# Substitutions in a minibinder against a WHG domain-containing protein

Our target is a WHG domain-containing protein from Alkalimarinus sediminis.

Here is its sequence: MSPTPFLFHVIAYVRYAAENPEKYELMFGAVTWRNEPSAELTEKGHATFRRYTHIIRQLKEHGDMPDYFDETRMSQITWATLHGLCRLKTDGVFVSLEAVEEMSLYAAEMILSVLKGHK

And here is the starting binder: DDDDDDDDDEEKKEKLRKLAKKVLKKVRKIKRKARKNKDGPDDPDLAKEIEILLRKKRKVRKLVFNEFLGDGDSDVVIEEASELLP

All the structures and binding effects we discuss are computed, and it would take experiments to confirm them.

## Leu54Arg

We begin in the binder's second helix, replacing Leu54, which rests against target Thr32, with arginine. The predicted consequence for complex formation: essentially no difference. The arginine forms a salt bridge with target Glu36, and the binder shifts position. Perhaps the new charge pair just offsets the lost packing. The starting sequence remains our working design.

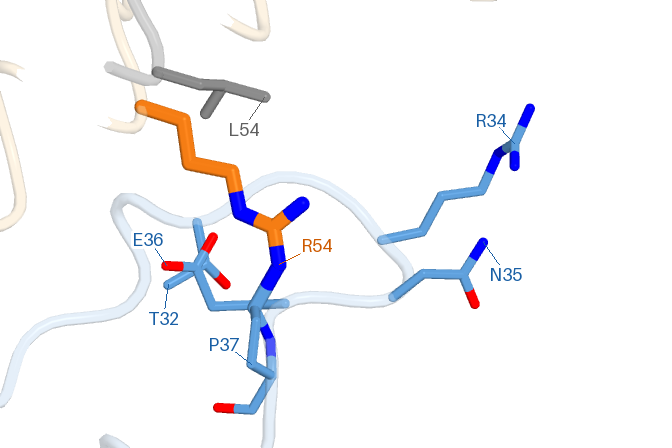
Leu54Arg near target Thr32 and Glu36, with the old side chain gray, the new one orange and target residues blue. Here and below, any dashes link polar atoms that lie close in one sampled model; the text counts only contacts that most of the models share.

## Phe68Gln and Leu69Ile

This mutant changes neighbors at the end of that helix. Binder Phe68 lies against target Tyr13, Tyr16, Met27 and Thr48, and binder Leu69 against target Ala47 and Thr48. Both make backbone hydrogen bonds to target Arg51.

Given Phe68Gln and Leu69Ile, the mutant is expected to fall far short of the working design in binding. No reliable bound structure emerges. Putting a polar amide into an aromatic patch is plausibly costly, but isoleucine's different branching could matter too.

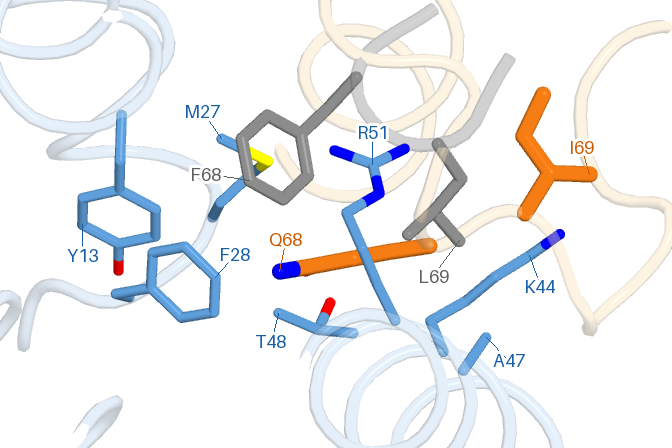
Phe68Gln and Leu69Ile, overlaid on the earlier pose, near target Tyr13, Met27, Ala47 and Thr48.

## Asp42Trp and Ala81Val

Asp42, in a binder loop, only grazes target Arg34, while Ala81, in the binder's third helix, has no lasting target contact. With Asp42Trp and Ala81Val installed, the binder is predicted to prove far inferior. Its placement becomes uncertain. The sparse original contacts don't explain so large a loss.

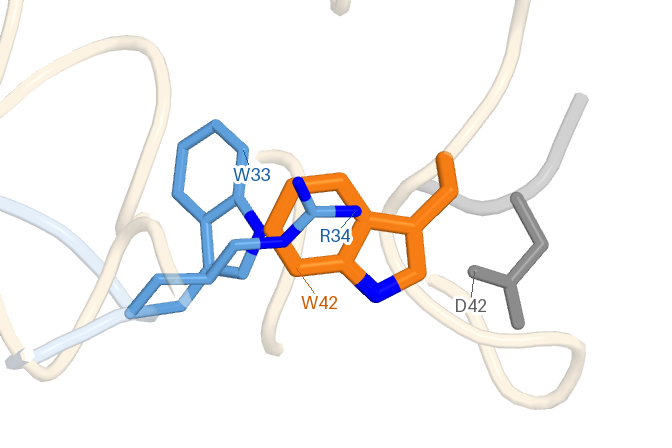
Asp42Trp, overlaid on the earlier pose, near target Trp33 and Arg34.

## Asp42Trp and Leu69Glu

Now the same loop substitution, beside target Arg34, accompanies a glutamate in place of binder Leu69, which covers target Ala47 and Thr48. The pair renders the binder much less potent in the prediction, with no dependable docking arrangement. Burying a carboxylate could be expensive, although the tryptophan has already appeared in an unfavorable mutant, so we cannot assign the blame.

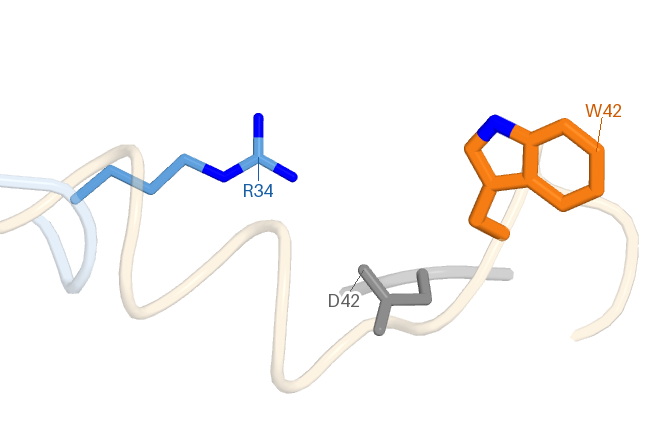
Asp42Trp, overlaid on the earlier pose, beside target Arg34.

## Arg32Lys and Val64Pro

Binder Arg32 makes no persistent target contact, whereas binder Val64, in the second helix, leans on target Lys23 and Met27. The mutant with Arg32Lys and Val64Pro shows much poorer predicted binding, and its contacts cannot be assigned. Proline is the likelier culprit: it lacks the backbone amide hydrogen that a helix relies on, and may distort this binding surface.

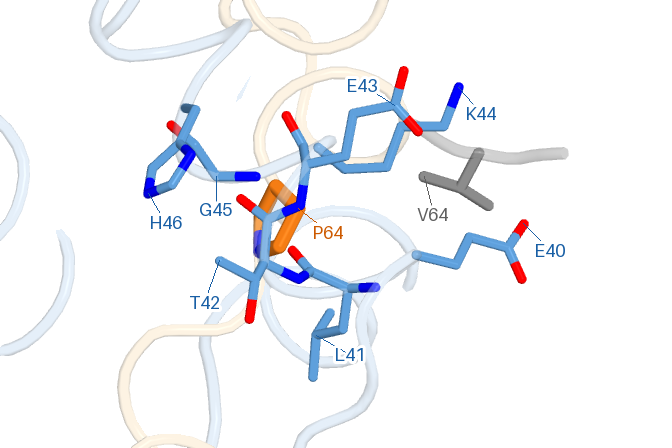
Val64Pro, overlaid on the earlier pose, with target residues Glu40 through His46.

## Ala20Pro and Leu84Asp

In the binder's first helix, Ala20 nestles against target Glu22 and Lys23. In its third, Leu84 has no regular partner on the target. As far as predicted binding goes, Ala20Pro with Leu84Asp is severely detrimental, leaving no trustworthy complex. Proline may bend the first helix, or aspartate may destabilize the third.

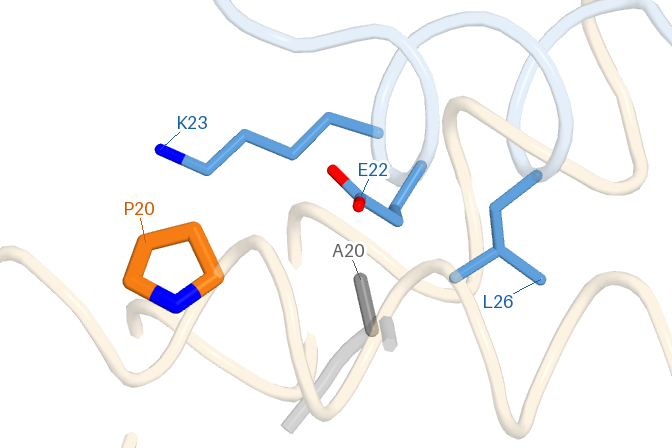
Ala20Pro, overlaid on the earlier pose, near target Glu22, Lys23 and Leu26.

## Lys57Leu and Val76Ile

Binder Lys57, lying along target Leu26 and Val31, becomes leucine, and binder Val76, without a stable target contact, becomes isoleucine. The computed consequence for complex formation: little difference.

The leucine touches the same partners, suggesting that hydrocarbon is sufficient here. Elsewhere, binder Glu51 gains a salt bridge to target Arg34, and binder Ala20 loses touch with target Lys23. Neither substitution is kept.

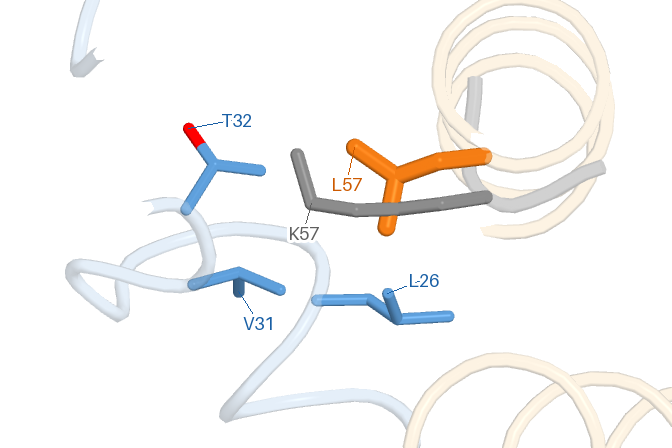
Lys57Leu with target Leu26, Val31 and Thr32.

## Asn66Asp

Asn66, in the binder's second helix, hydrogen-bonds to target Lys44. Given Asn66Asp, the mutant is expected to roughly equal the working design in binding. You might anticipate a salt bridge, but the aspartate only brushes the lysine, so the original hydrogen bond probably contributes little. Asparagine stays.

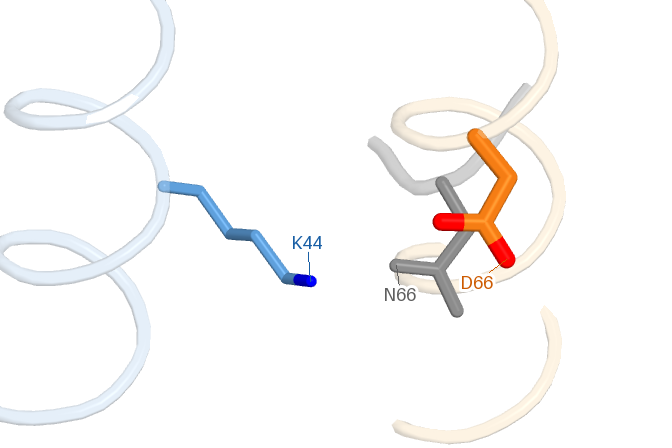
Asn66Asp beside target Lys44.

## Val60Gln and Leu69Gln

On the same binder helix, Val60 meets target Leu26, and binder Leu69 meets target Ala47 and Thr48. With glutamine installed at both positions, the binder is expected to prove greatly inferior. It finds no convincing orientation on the target. Both substitutions put polar groups where hydrocarbon was packed, a plausible cost that we cannot divide between them.

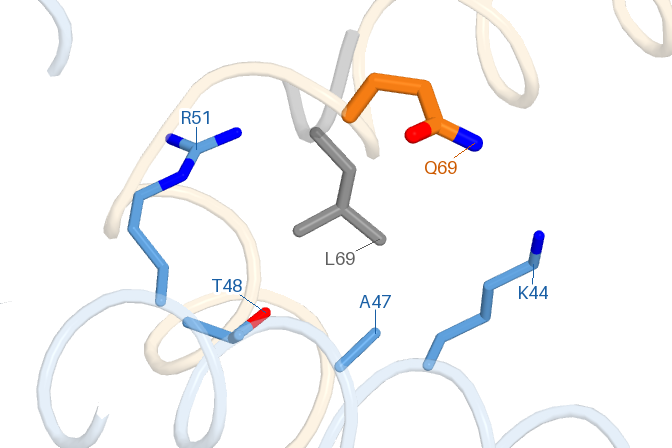
Leu69Gln, overlaid on the earlier pose, near target Ala47, Thr48 and Arg51.

## Arg61Ala

Arg61, midway along the binder's second helix, hydrogen-bonds to the backbone of target Leu26 and presses against target Leu26, Met27 and Leu41. Arg61Ala is predicted to render the binder more potent at binding the target.

Of those partners, alanine retains only Leu41, and the binder resettles. Binder Arg58 now reaches target Leu41, and binder Phe65 reaches target Gly45. Meanwhile, binder Ala20 leaves target Lys23, and binder Ile30 and Lys31 leave target Trp33.

Why would trimming a well-connected residue help? One reading is that the long, charged arginine is awkward to bury among nonpolar side chains, and that alanine lets the helix seat more comfortably. This mutant becomes the working design.

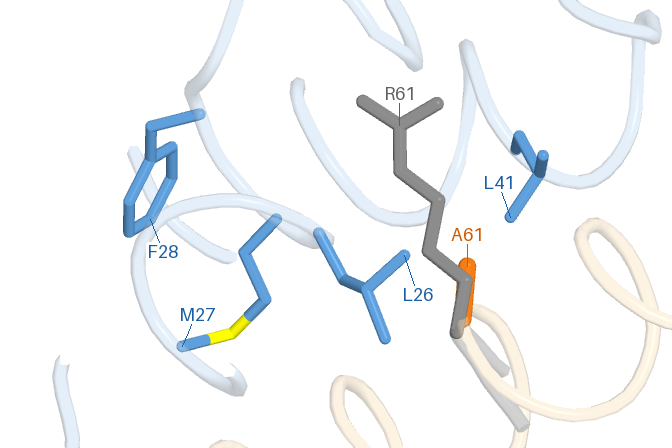
Arg61Ala with target Leu26, Met27, Phe28 and Leu41.

## Phe65Gly and Leu84Pro

Binder Phe65 now sits among target Met27, Phe28, Trp33, Leu41, Lys44 and Gly45, and binder Leu84 touches target Ile11 and Arg15. The mutant with Phe65Gly and Leu84Pro shows far poorer computed binding, without a well-defined complex. Removing the ring presumably empties a hydrophobic pocket, though both glycine and proline can also weaken helices.

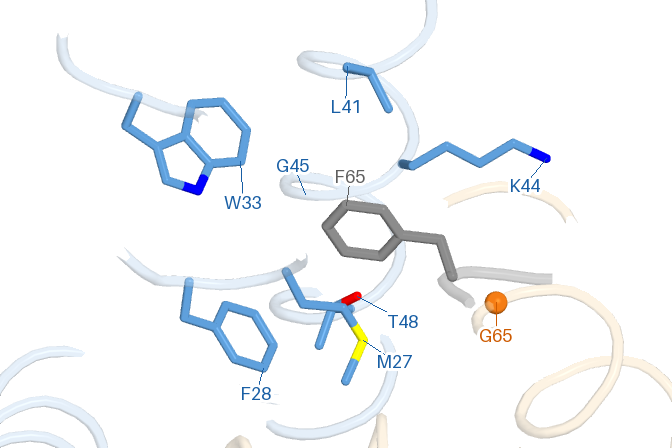
Phe65Gly, overlaid on the earlier pose, among target Met27, Phe28, Trp33 and Leu41.

## Lys62Arg and Ile78Pro

Binder Lys62 lies against target Glu40 and forms a salt bridge with it, while binder Ile78, in the third helix, lacks a consistent target contact. As far as modelled binding goes, Lys62Arg with Ile78Pro is about neutral.

The binder moves, but arginine preserves the interaction with target Glu40, suggesting that either positive side chain serves. The proline gains no lasting contact. We carry neither forward.

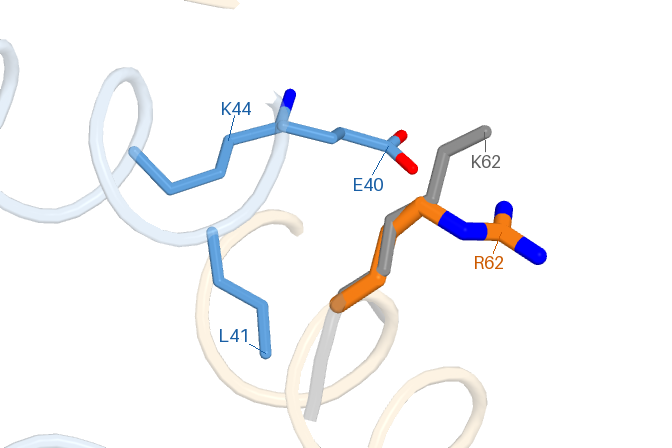
Lys62Arg with target Glu40, Leu41 and Lys44.

## Val64Ile

We return to binder Val64, against target Lys23 and Met27, and lengthen it to isoleucine. The expected consequence for complex formation: no appreciable difference.

Isoleucine keeps those partners and adds target Leu26. Binder Val23 also reaches that leucine, and binder Ala20 regains target Lys23. The site apparently has room for another carbon without rewarding it, and valine stays.

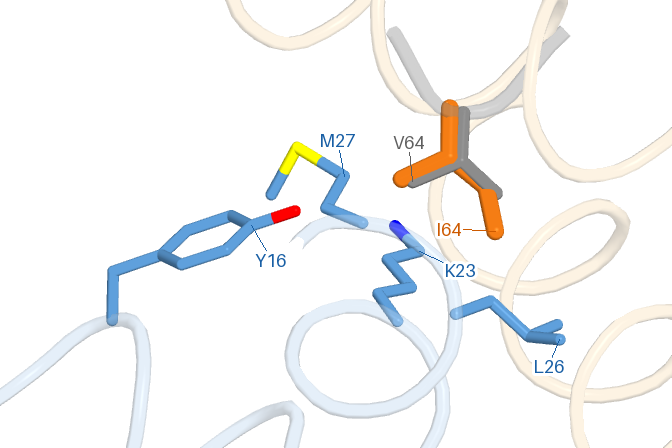
Val64Ile with target Tyr16, Lys23, Leu26 and Met27.

## Lys21Arg

Lys21, on the binder's first helix, rests on target Glu22. Given Lys21Arg, the mutant is expected to bind about as well as the working design. Arginine keeps the packing and adds a salt bridge to that glutamate. Competition from water may leave the charge pair with little net value. We retain lysine.

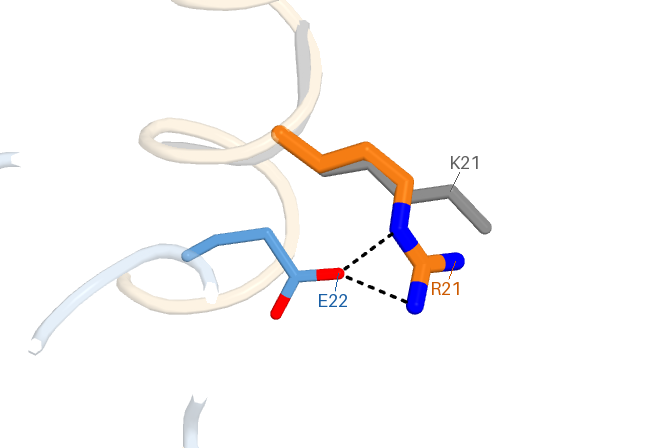
Lys21Arg beside target Glu22.

## Leu69His

Here binder Leu69, against target Ala47 and Thr48, changes on its own. With histidine installed, the binder is predicted to prove far inferior, and it cannot be placed reliably. This time we can attribute the loss to one position. A flat, polar ring seems a poor match for a patch that suits leucine's shape and nonpolar character.

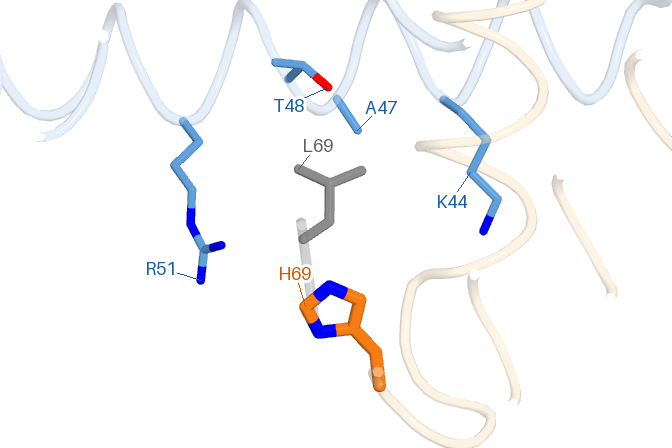
Leu69His, overlaid on the earlier pose, near target Ala47, Thr48 and Arg51.

## Ala20Leu and Leu69Val

This mutant enlarges binder Ala20, which touches target Glu22, and shortens binder Leu69, over target Ala47 and Thr48. Together, Ala20Leu and Leu69Val are predicted to render the binder much less potent, with no credible binding geometry.

Valine is nonpolar but may lack leucine's reach, and like the isoleucine we saw earlier, it branches close to the backbone. Alternatively, the new leucine may crowd the first helix against the target.

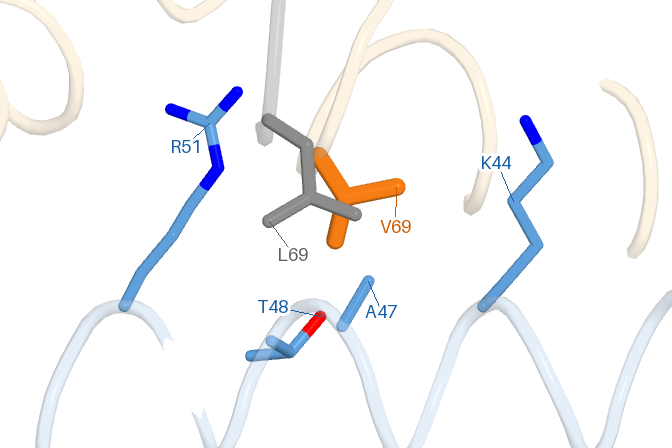
Leu69Val with target Lys44, Ala47, Thr48 and Arg51.

## Arg58Asp and Ser74Phe

Arg58, in the binder's second helix, leans on target Leu41, while Ser74, in its third, has no sustained target contact. The mutant with Arg58Asp and Ser74Phe shows better predicted binding.

The aspartate hydrogen-bonds to the backbone and side chain of target Ser38 while still touching target Leu41. The phenylalanine settles against target His9, Ala12, Tyr13 and Arg51. Elsewhere, binder Arg17 gains a salt bridge to target Glu22, binder Leu54 meets target Asn35, and binder Lys57 moves its hydrogen bond from the backbone of target Val31 to that of target Thr32.

A short hydrogen-bond acceptor plausibly suits the target's loop, and the ring may anchor the third helix. Neither substitution is tested alone, so the credit belongs to the pair, and both enter the working design.

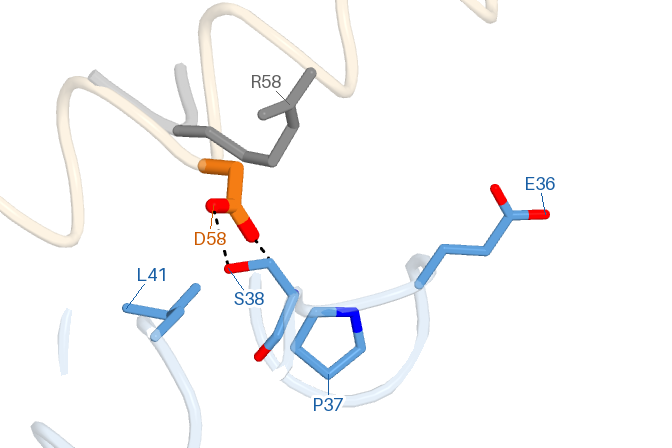
Arg58Asp with target Glu36, Pro37, Ser38 and Leu41.

## Arg58Asp, Arg61Ala and Ser74Phe together

The best design overall carries these three substitutions and is predicted to bind far better than the starting binder, with a confidently modelled interface.

Its sequence is: DDDDDDDDDEEKKEKLRKLAKKVLKKVRKIKRKARKNKDGPDDPDLAKEIEILLRKKDKVAKLVFNEFLGDGDFDVVIEEASELLP

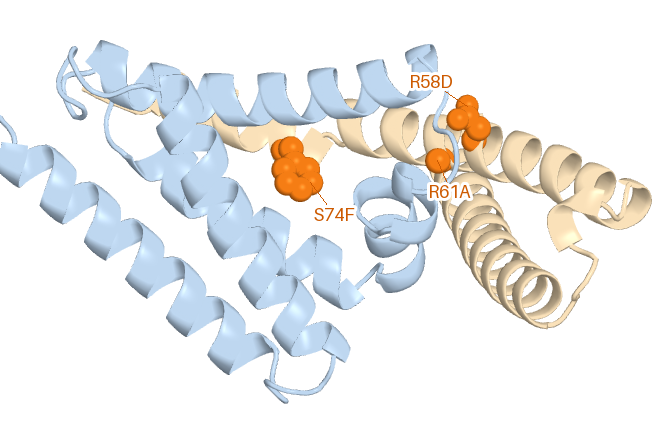
The whole final complex, with the target pale blue, the binder pale orange, and the side chains from Arg58Asp, Arg61Ala and Ser74Phe as orange spheres.

So what does this target want? The predictions favor a nonpolar face on the binder's second helix. Binder Phe65 fills the pocket around target Met27, Phe28 and Trp33, binder Phe68 meets target Tyr13 and Tyr16, and binder Leu69 covers target Ala47 and Thr48. The evidence is most direct for that leucine, since the phenylalanines change only in double mutants. Nearby, the favored binder has valine at 60, valine or isoleucine at 64, and a small alanine in place of arginine at 61.

Around that center, the predictions favor pairing an aspartate at binder position 58, facing target Ser38, with a phenylalanine at binder position 74, facing target His9 and Tyr13. In that design the third helix lies along the target, with binder Asp75, Val77 and Ile78 meeting target Arg51, Phe8 and Ile55, respectively.

Extra salt bridges from binder positions 21 and 54 bring no clear predicted benefit. What the predictions discourage is replacing binder Leu69 and, judging from paired substitutions, removing the central aromatic rings, making the nonpolar face polar, or putting proline at binder position 20 or 64, where its helices rest on the target.